The target is a YolD-like protein from Staphylococcus, or possibly one domain of it. Its site spans a helical stretch, neighbouring loops and parts of strands, mixing charged and aromatic side chains. The binder is an antibody Fv.

Target sequence: MKVINPDMPVFSEDQLSILNDKITYIMHKNIFCILSYWHNGYIQNIEGLIDRINTLENYIAITKGHDNNEIKIPLNHIVNIDF

Starting design: VH: EVKLHQSGAELVNPGASVKISCKAPGYGFKSSVMEWVKQRPGHGLEWIGEINAKKGTTNYNEKFKDKATFTADTSSNTAYMQLSSLTSDDSAVYYCAKAGYYYWGQGTTVTVSS VL: DIELTQSPSSMYASLGERVTITCKASQDISKFLNWFQQKPGKSPKTLIYHADKLVDGVPSRFSGSGSGQDYSLIISSLEFEDMGIYYCLQGKDLPETFGGGTKLELK

Predicted complex (target, then binder):
Amino acid sequence: MKVINPDMPVFSEDQLSILNDKITYIMHKNIFCILSYWHNGYIQNIEGLIDRINTLENYIAITKGHDNNEIKIPLNHIVNIDF
Amino acid sequence: EVKLHQSGAELVNPGASVKISCKAPGYGFKSSVMEWVKQRPGHGLEWIGEINAKKGTTNYNEKFKDKATFTADTSSNTAYMQLSSLTSDDSAVYYCAKAGYYYWGQGTTVTVSS
Amino acid sequence: DIELTQSPSSMYASLGERVTITCKASQDISKFLNWFQQKPGKSPKTLIYHADKLVDGVPSRFSGSGSGQDYSLIISSLEFEDMGIYYCLQGKDLPETFGGGTKLELK
């Protein structure tokens, strides 16, 4: 499902804390998640396993659950994560 | 109802070791982390630790670090827990769990003879 | 280690009754709390994860709530098959720790 959103996500401090806690837990447990992210004016979803976060290059790497394609998503484009 | 399959019950002598296996089915289990849990009658549940088979990393509850050793064989989707220097306090049902506890094994009863 | 205190340790309830079981953590666990049901001779079964998310296939009469240190498992209308022992588990910090359990029996 694509959702049109011309603006990049903006988070309060509380929303960022919640998001960071979820990402940390998901990575620690290496569990399947649904990552929602902004891309060129649209909100997109990807299902998969998080491989790593690169804070020097500011991205999260996620591998789709049904193939081995890794996708790198800028950290500031992340909208939500669920598991 | 998909479950992890654990090895069968063990009756062992004090001081011996036992190795419990936990196999995930070849499909539907994508998480690389296996949890291990102990349950003694009347003592509830205790977290023993976890192994990330993909990264090769382990985390042990300090209480069990000299008791339990985790290994995994990714080619067979099987994790193992070895319990060493067994005493009567090690008599319990041992469970594996995966994917944030979505999946549980059926349990393996270990009985250490007195 | 984070301690989880479940209340009550045991209880009797009637069919159709609303049942509430609580789990209090010794520090903030940020909703990283699971609820399990265990019937005699069976492995635990996860009912709720992340404090309030229902596992697929678990009856909708089960729900979870809470944040910070205070969490609840709610059975809106008790059924016969709900008898057993209920446990909470925190996954925020290592070592992960379980609550002491709540035994639920039919009155």

Numbering runs sequentially along each chain. Binder residues are marked VH or VL, and all others belong to the target. Every structure here is modelled, so each effect on binding is a prediction rather than a measurement.

The first round makes VH Glu50Lys/Asn59His/Ala99Glu. VH Glu50 hydrogen-bonds to His28 and forms a salt bridge with Lys29, while VH Asn59 and VH Ala99 graze His28 and Ile31, respectively. By the model, the variant is much less likely to bind, and it has no reliable pose. A lysine facing Lys29 plausibly turns attraction into repulsion.

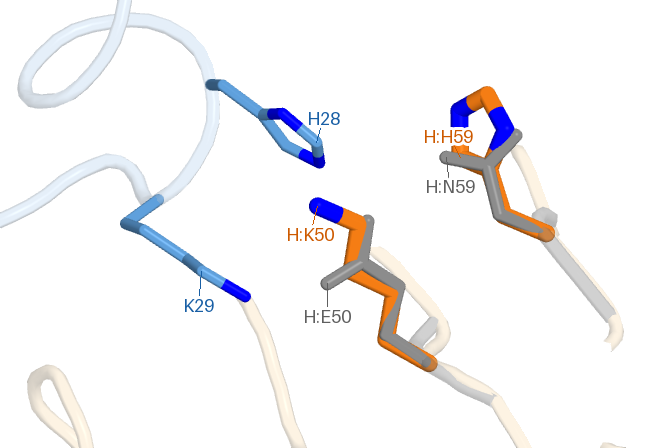
VH Glu50Lys/Asn59His overlaid near His28 and Lys29, with old side chains gray, new ones orange and target residues blue. The close-ups each come from a single predicted structure, whose polar contacts are dashed; the text follows the consensus of the predictions, so the two can differ.

Round 2 tries VH Lys30Arg with VL Gly91Asp. The lysine lies against the target's Phe32 and hydrogen-bonds to the Gly65 backbone, and the glycine brushes Tyr25. Binding becomes far less likely in the model. No dependable pose emerges to show which mutation is responsible.

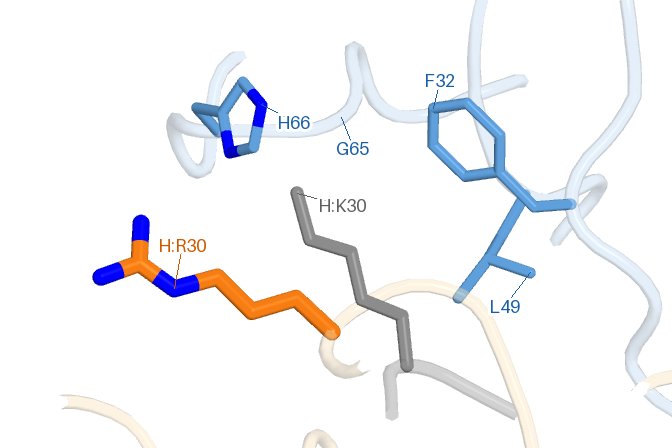
VH Lys30Arg near the target's Phe32, Leu49, Gly65 and His66.

Round 3 combines VH Val33Leu with VL Tyr49Phe/Glu96Arg. The valine rests on Lys29, the glutamate pairs with its charge, and the tyrosine touches Phe83 and hydrogen-bonds to its backbone. The model finds this variant much less likely to bind and cannot place it confidently. Another positive charge beside Lys29 is a likely cause, though the lost hydroxyl and longer leucine may contribute.

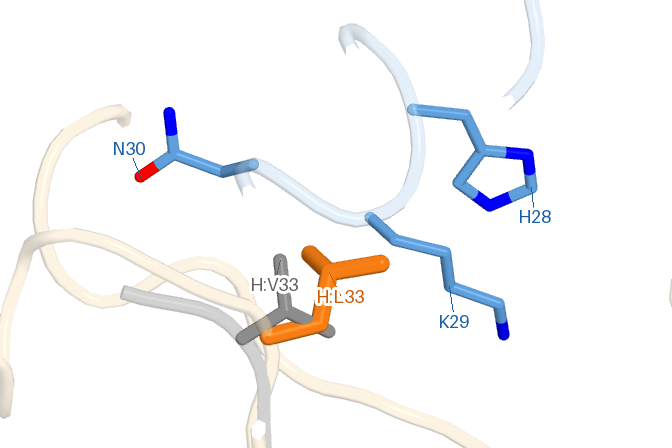
VH Val33Leu overlaid near His28, Lys29 and Asn30.

In round 4, VH Ser31Ala accompanies VL Phe32Leu. The serine hydrogen-bonds to the Asn30 backbone, and the phenylalanine covers Asp21, Lys22 and Tyr25. The pair is more likely to bind, by the model, and becomes the best design so far. The alanine bonds to Asn30 through its own backbone, and the leucine keeps Asp21 and Tyr25. VH Val33 gains a backbone bond to Lys29, while other links, including VL Lys53 to Asp82, lapse. A better-seated VH loop may explain the gain.

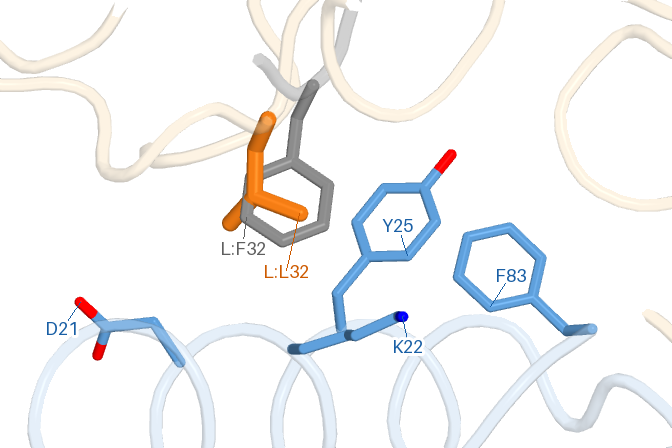
VL Phe32Leu with Asp21, Lys22, Tyr25 and Phe83.

Round 5 adds VL Leu32Thr/Leu94Phe. The first leucine sits on Asp21 and Tyr25, and the second just reaches His28. The modelled chance of binding falls sharply, leaving no trustworthy pose. Threonine may be too short and polar to cover Tyr25.

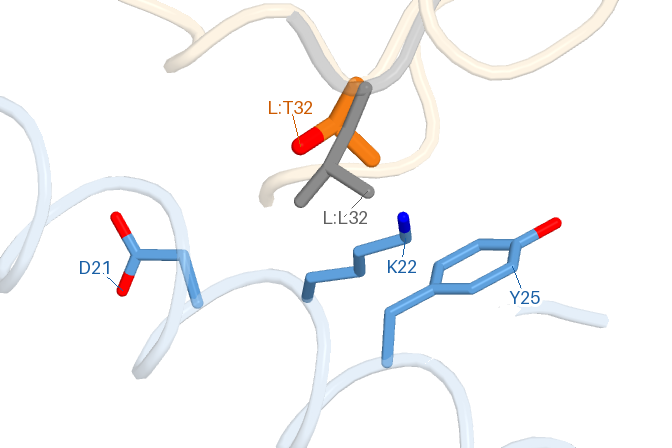
VL Leu32Thr overlaid near Asp21, Lys22 and Tyr25.

Round 6 pairs VH Tyr101Arg with the reversion VL Leu32Phe. The tyrosine has no lasting contact, and the leucine still touches Asp21 and Tyr25. By the model, this design is more likely to bind, and both mutations are kept. The restored ring spans Asp21, Lys22, Tyr25 and Phe83, whereas the arginine only skims Phe83. VH Ala31 now meets the target's Phe32, and VH Lys30 and VH Ser32 bond to Asn30 through their backbones. Broader aromatic packing may help, which would suggest that round 4 owed more to its alanine.

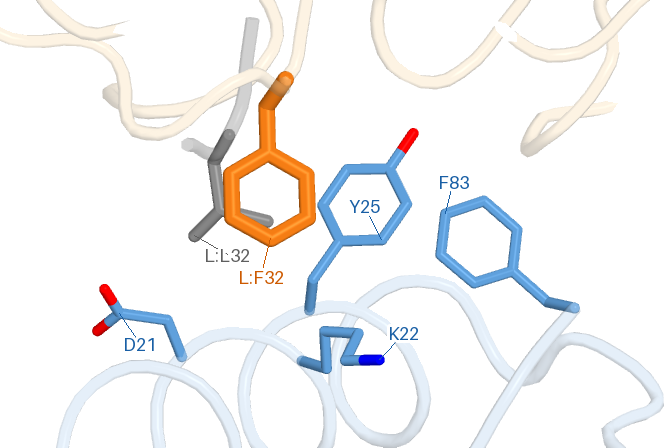
VL Leu32Phe with Asp21, Lys22, Tyr25 and Phe83.

Round 7 makes VH Glu35Leu and VL Tyr49Asn, replacing a salt-bridge partner of Lys29 and the ring against Phe83. The result is less likely to bind, according to the model. The leucine finds no stable partner, and the asparagine keeps the hydrogen bond to the Phe83 backbone but not the packing. Either loss could account for the decline.

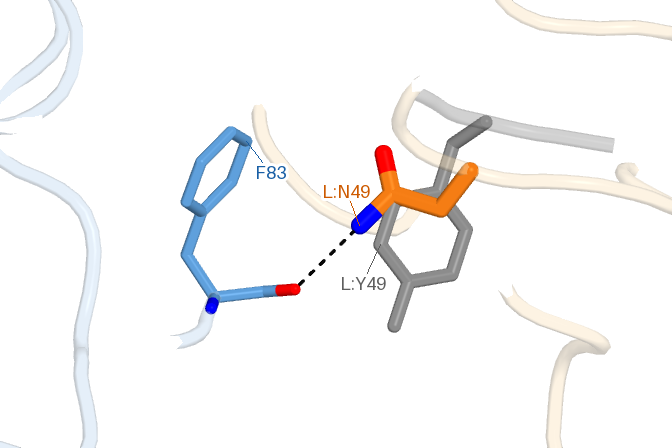
VL Tyr49Asn beside Phe83.

VH Ser32Phe/Val33Phe/Gly100Gln follows in round 8. The serine and valine make backbone bonds to Asn30 and Lys29, and the glycine lies lightly against Tyr25 and Ile31. The model rates binding far less likely and settles on no firm pose. Larger side chains probably crowd a place where the backbones must approach closely.

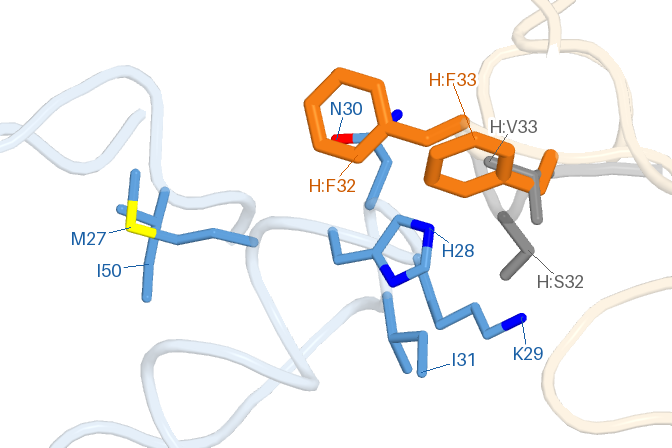
VH Ser32Phe/Val33Phe overlaid near Met27, His28, Lys29, Asn30, Ile31 and Ile50.

Round 9 tests VL Phe32Trp/Leu94Asn, changing the ring between the helix and Phe83 and the leucine against His28. This variant is much less likely to bind in the model, with its placement uncertain. Tryptophan may not fit, or asparagine may give up useful nonpolar contact.

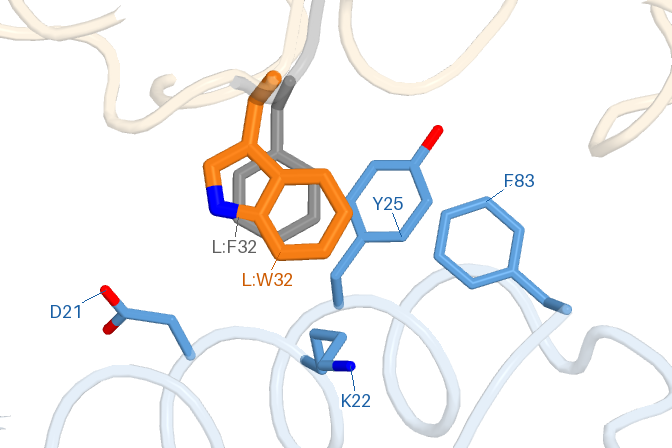
VL Phe32Trp overlaid near Asp21, Lys22, Tyr25 and Phe83.

Round 10 introduces VH Glu50Arg and VL Tyr49Arg, where the glutamate engages His28 and Lys29 and the tyrosine holds Phe83. Predicted binding is far less likely, and no pose is convincing. As in round 1, charge reversal beside Lys29 is the natural suspect, though it is again not tested alone.

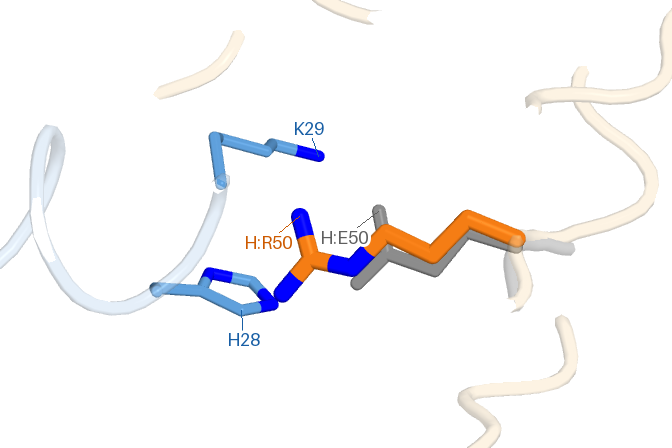
VH Glu50Arg overlaid near His28 and Lys29.

In round 11, VL Phe32Tyr/Glu96Tyr alters the ring over the helix and a salt-bridge partner of Lys29. By the model, the design is much less likely to bind, and its pose is unresolved. Losing the acid may be costly, as may pushing a hydroxyl into a snug contact.

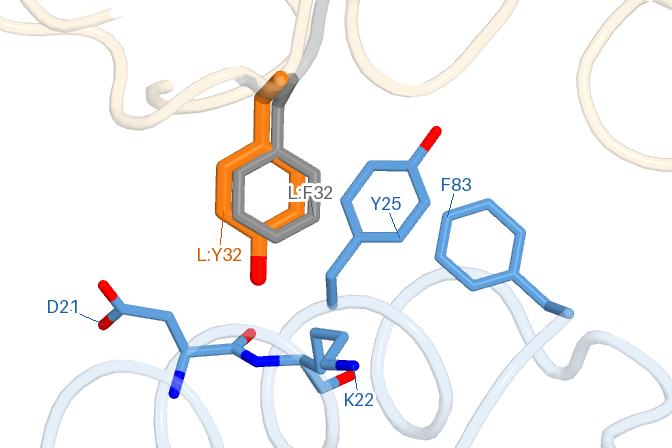
VL Phe32Tyr overlaid near Asp21, Lys22, Tyr25 and Phe83.

Round 12 joins VH Val33Ala to VL Ser30Val. The original valine lies along Lys29, and the serine hydrogen-bonds to Asp21. The model judges the pair less likely to bind. Alanine keeps the backbone bond to Lys29 but loses the packing, and the new valine touches Asp21 without bonding to it. A new hydrogen bond from VH Lys55 to the Met27 backbone apparently does not compensate.

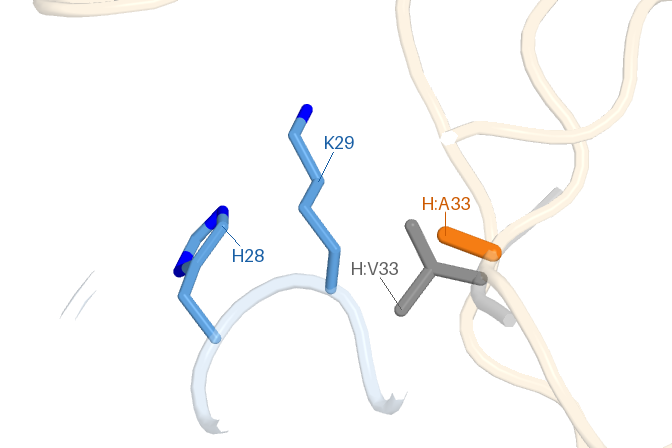
VH Val33Ala with His28 and Lys29.

Round 13 makes VL Ser30Thr/Leu94Phe, at the contacts with Asp21 and His28. Binding is less likely, by the model. Threonine loses the hydrogen bond, while phenylalanine still rests on His28. VL Lys92 gains a salt bridge to Asp21, but the VH contacts with Asn30 and the target's Phe32 slip, perhaps because the Fv shifts. Since VL Leu94Phe allows a pose here, VL Leu32Thr looks the likelier problem in round 5.

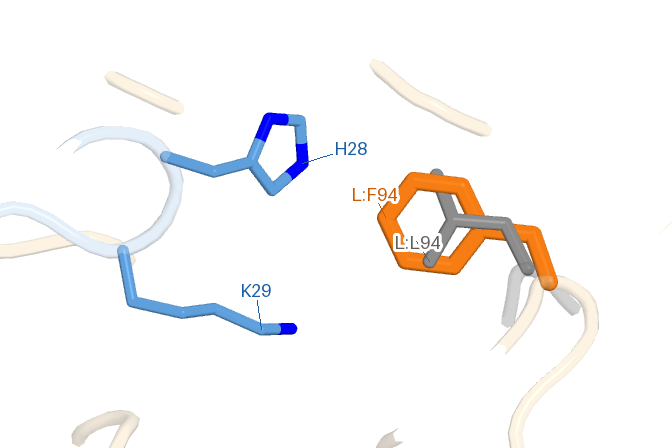
VL Leu94Phe with His28 and Lys29.

Round 14 combines VH Arg101Gly with VL Ser30Trp/Lys53Ala. The arginine skims Phe83, the serine bonds to Asp21, and the lysine again pairs with Asp82. The variant is far less likely to bind, by the model, and lacks a credible pose. Removing polar links to both aspartates may be the cause, compounded by the bulk of tryptophan.

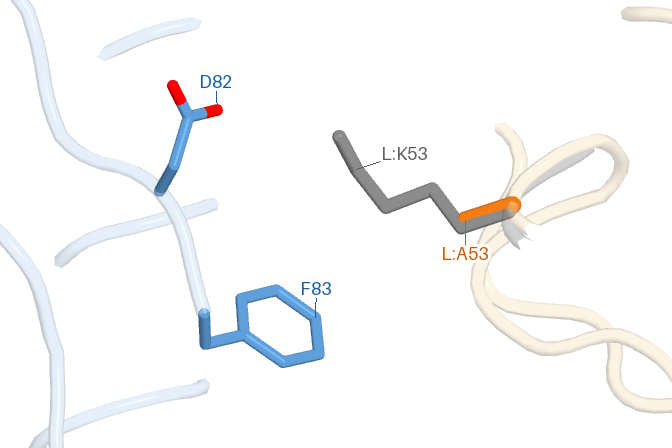
VL Lys53Ala overlaid near Asp82 and Phe83.

Round 15 brings VH Gly28Ser/Ala53Pro together with VL Gly91Asp. Neither VH residue has a steady contact, and the VL glycine only brushes Tyr25. The model finds the variant more likely to bind, making it the best design so far. The aspartate lies against Tyr25 and hydrogen-bonds to it, and VH Glu50 regains packing against His28. The serine and proline make no lasting contact but could stiffen their loops, so credit remains shared. The same aspartate appeared in round 2, which points to VH Lys30Arg or the earlier background as the difficulty there.

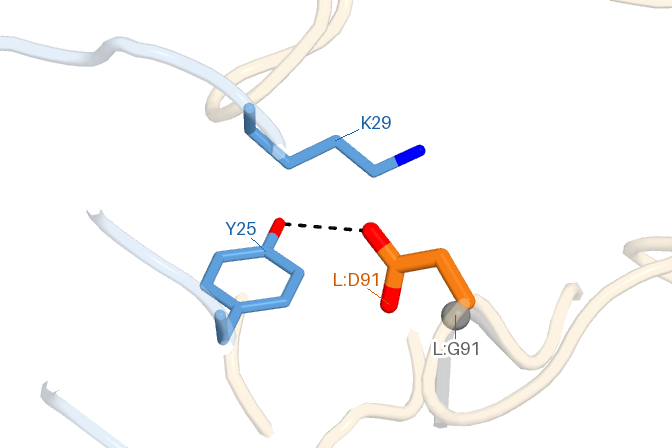
VL Gly91Asp with Tyr25 and Lys29.

Round 16 applies VH Arg101Leu and VL Phe32Lys/Lys53Ala. The arginine grazes Phe83, the phenylalanine bridges the helix and Phe83, and the lysine engages Asp82 and the Phe83 backbone. Modelled binding becomes much less likely. The Fv adopts a different pose, with the new lysine on His28, the leucine near Tyr25 and the alanine near Asp21. The original orientation probably depends on the lost ring, the lost salt bridge or both.

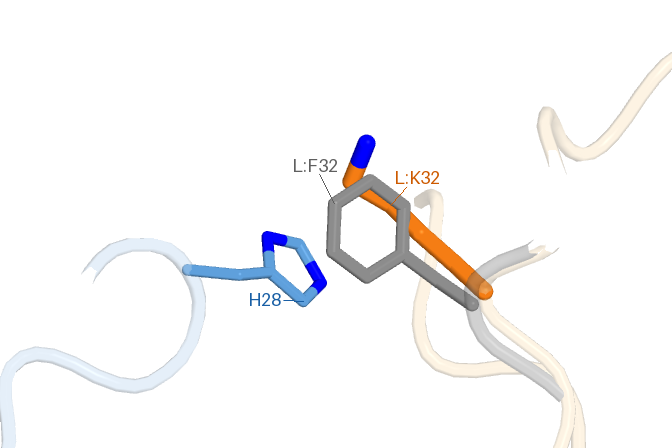
VL Phe32Lys near His28, with the earlier binder overlaid on the new pose.

Round 17 tries VH Asn59Ser with VL Asp91Phe. The asparagine lightly touches His28, and the aspartate bonds to Tyr25. This pair is less likely to bind, by the model. The serine loses contact, and the new ring meets Tyr25 and Phe83 without the aspartate's hydrogen bond. VL Phe32 loses Phe83, suggesting that the rings compete, and VL Ser30 releases Asp21. New backbone-mediated bonds from VH Gly100 to Tyr25 and VH Arg101 to Phe83 seem not to repay these losses.

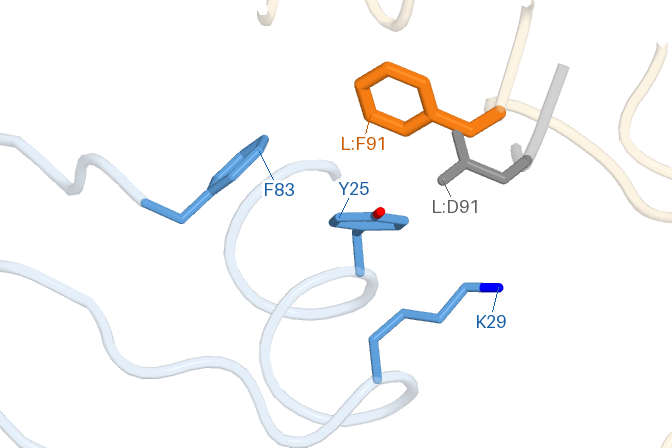
VL Asp91Phe with Tyr25, Lys29 and Phe83.

The best design overall comes from round 15 and carries VH Gly28Ser/Ser31Ala/Ala53Pro/Tyr101Arg and VL Gly91Asp. By the model, it is far more likely to bind than the starting design, and its interface is confidently predicted.

Final design: VH: EVKLHQSGAELVNPGASVKISCKAPGYSFKASVMEWVKQRPGHGLEWIGEINPKKGTTNYNEKFKDKATFTADTSSNTAYMQLSSLTSDDSAVYYCAKAGRYYWGQGTTVTVSS VL: DIELTQSPSSMYASLGERVTITCKASQDISKFLNWFQQKPGKSPKTLIYHADKLVDGVPSRFSGSGSGQDYSLIISSLEFEDMGIYYCLQDKDLPETFGGGTKLELK

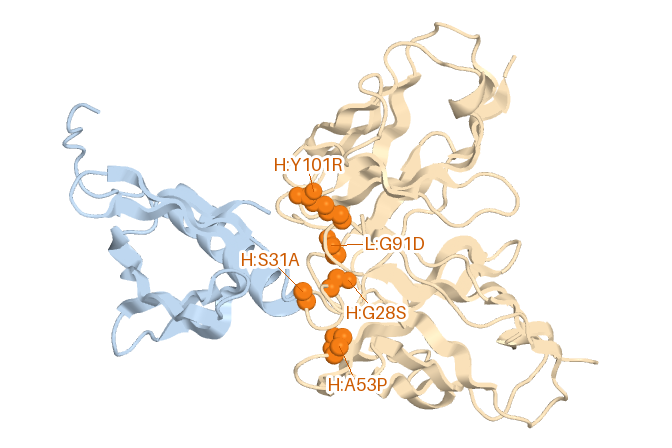
The final complex, with the target pale blue, the binder pale orange and side chains that differ from the start as orange spheres.

The predictions favor surrounding the target's Lys29 with acids at VH 35, VH 50 and VL 96, with valine at VH 33 alongside. Small residues at VH 31 and VH 32 suit the close backbone approach to Asn30. On the helix, the preferred partners are VL Ser30 for Asp21, VL Asp91 for Tyr25 and VL Leu94 for His28. VL Phe32 links that helix to Phe83, which VL Tyr49 also holds, while VL Lys53 pairs with Asp82.

Because the mutations come in groups, these preferences are inferences. The model's results argue against positive charge facing Lys29, bulk in the first VH loop, larger or polar replacements for VL Phe32, and trading a well-placed hydrogen bond for nonpolar contact.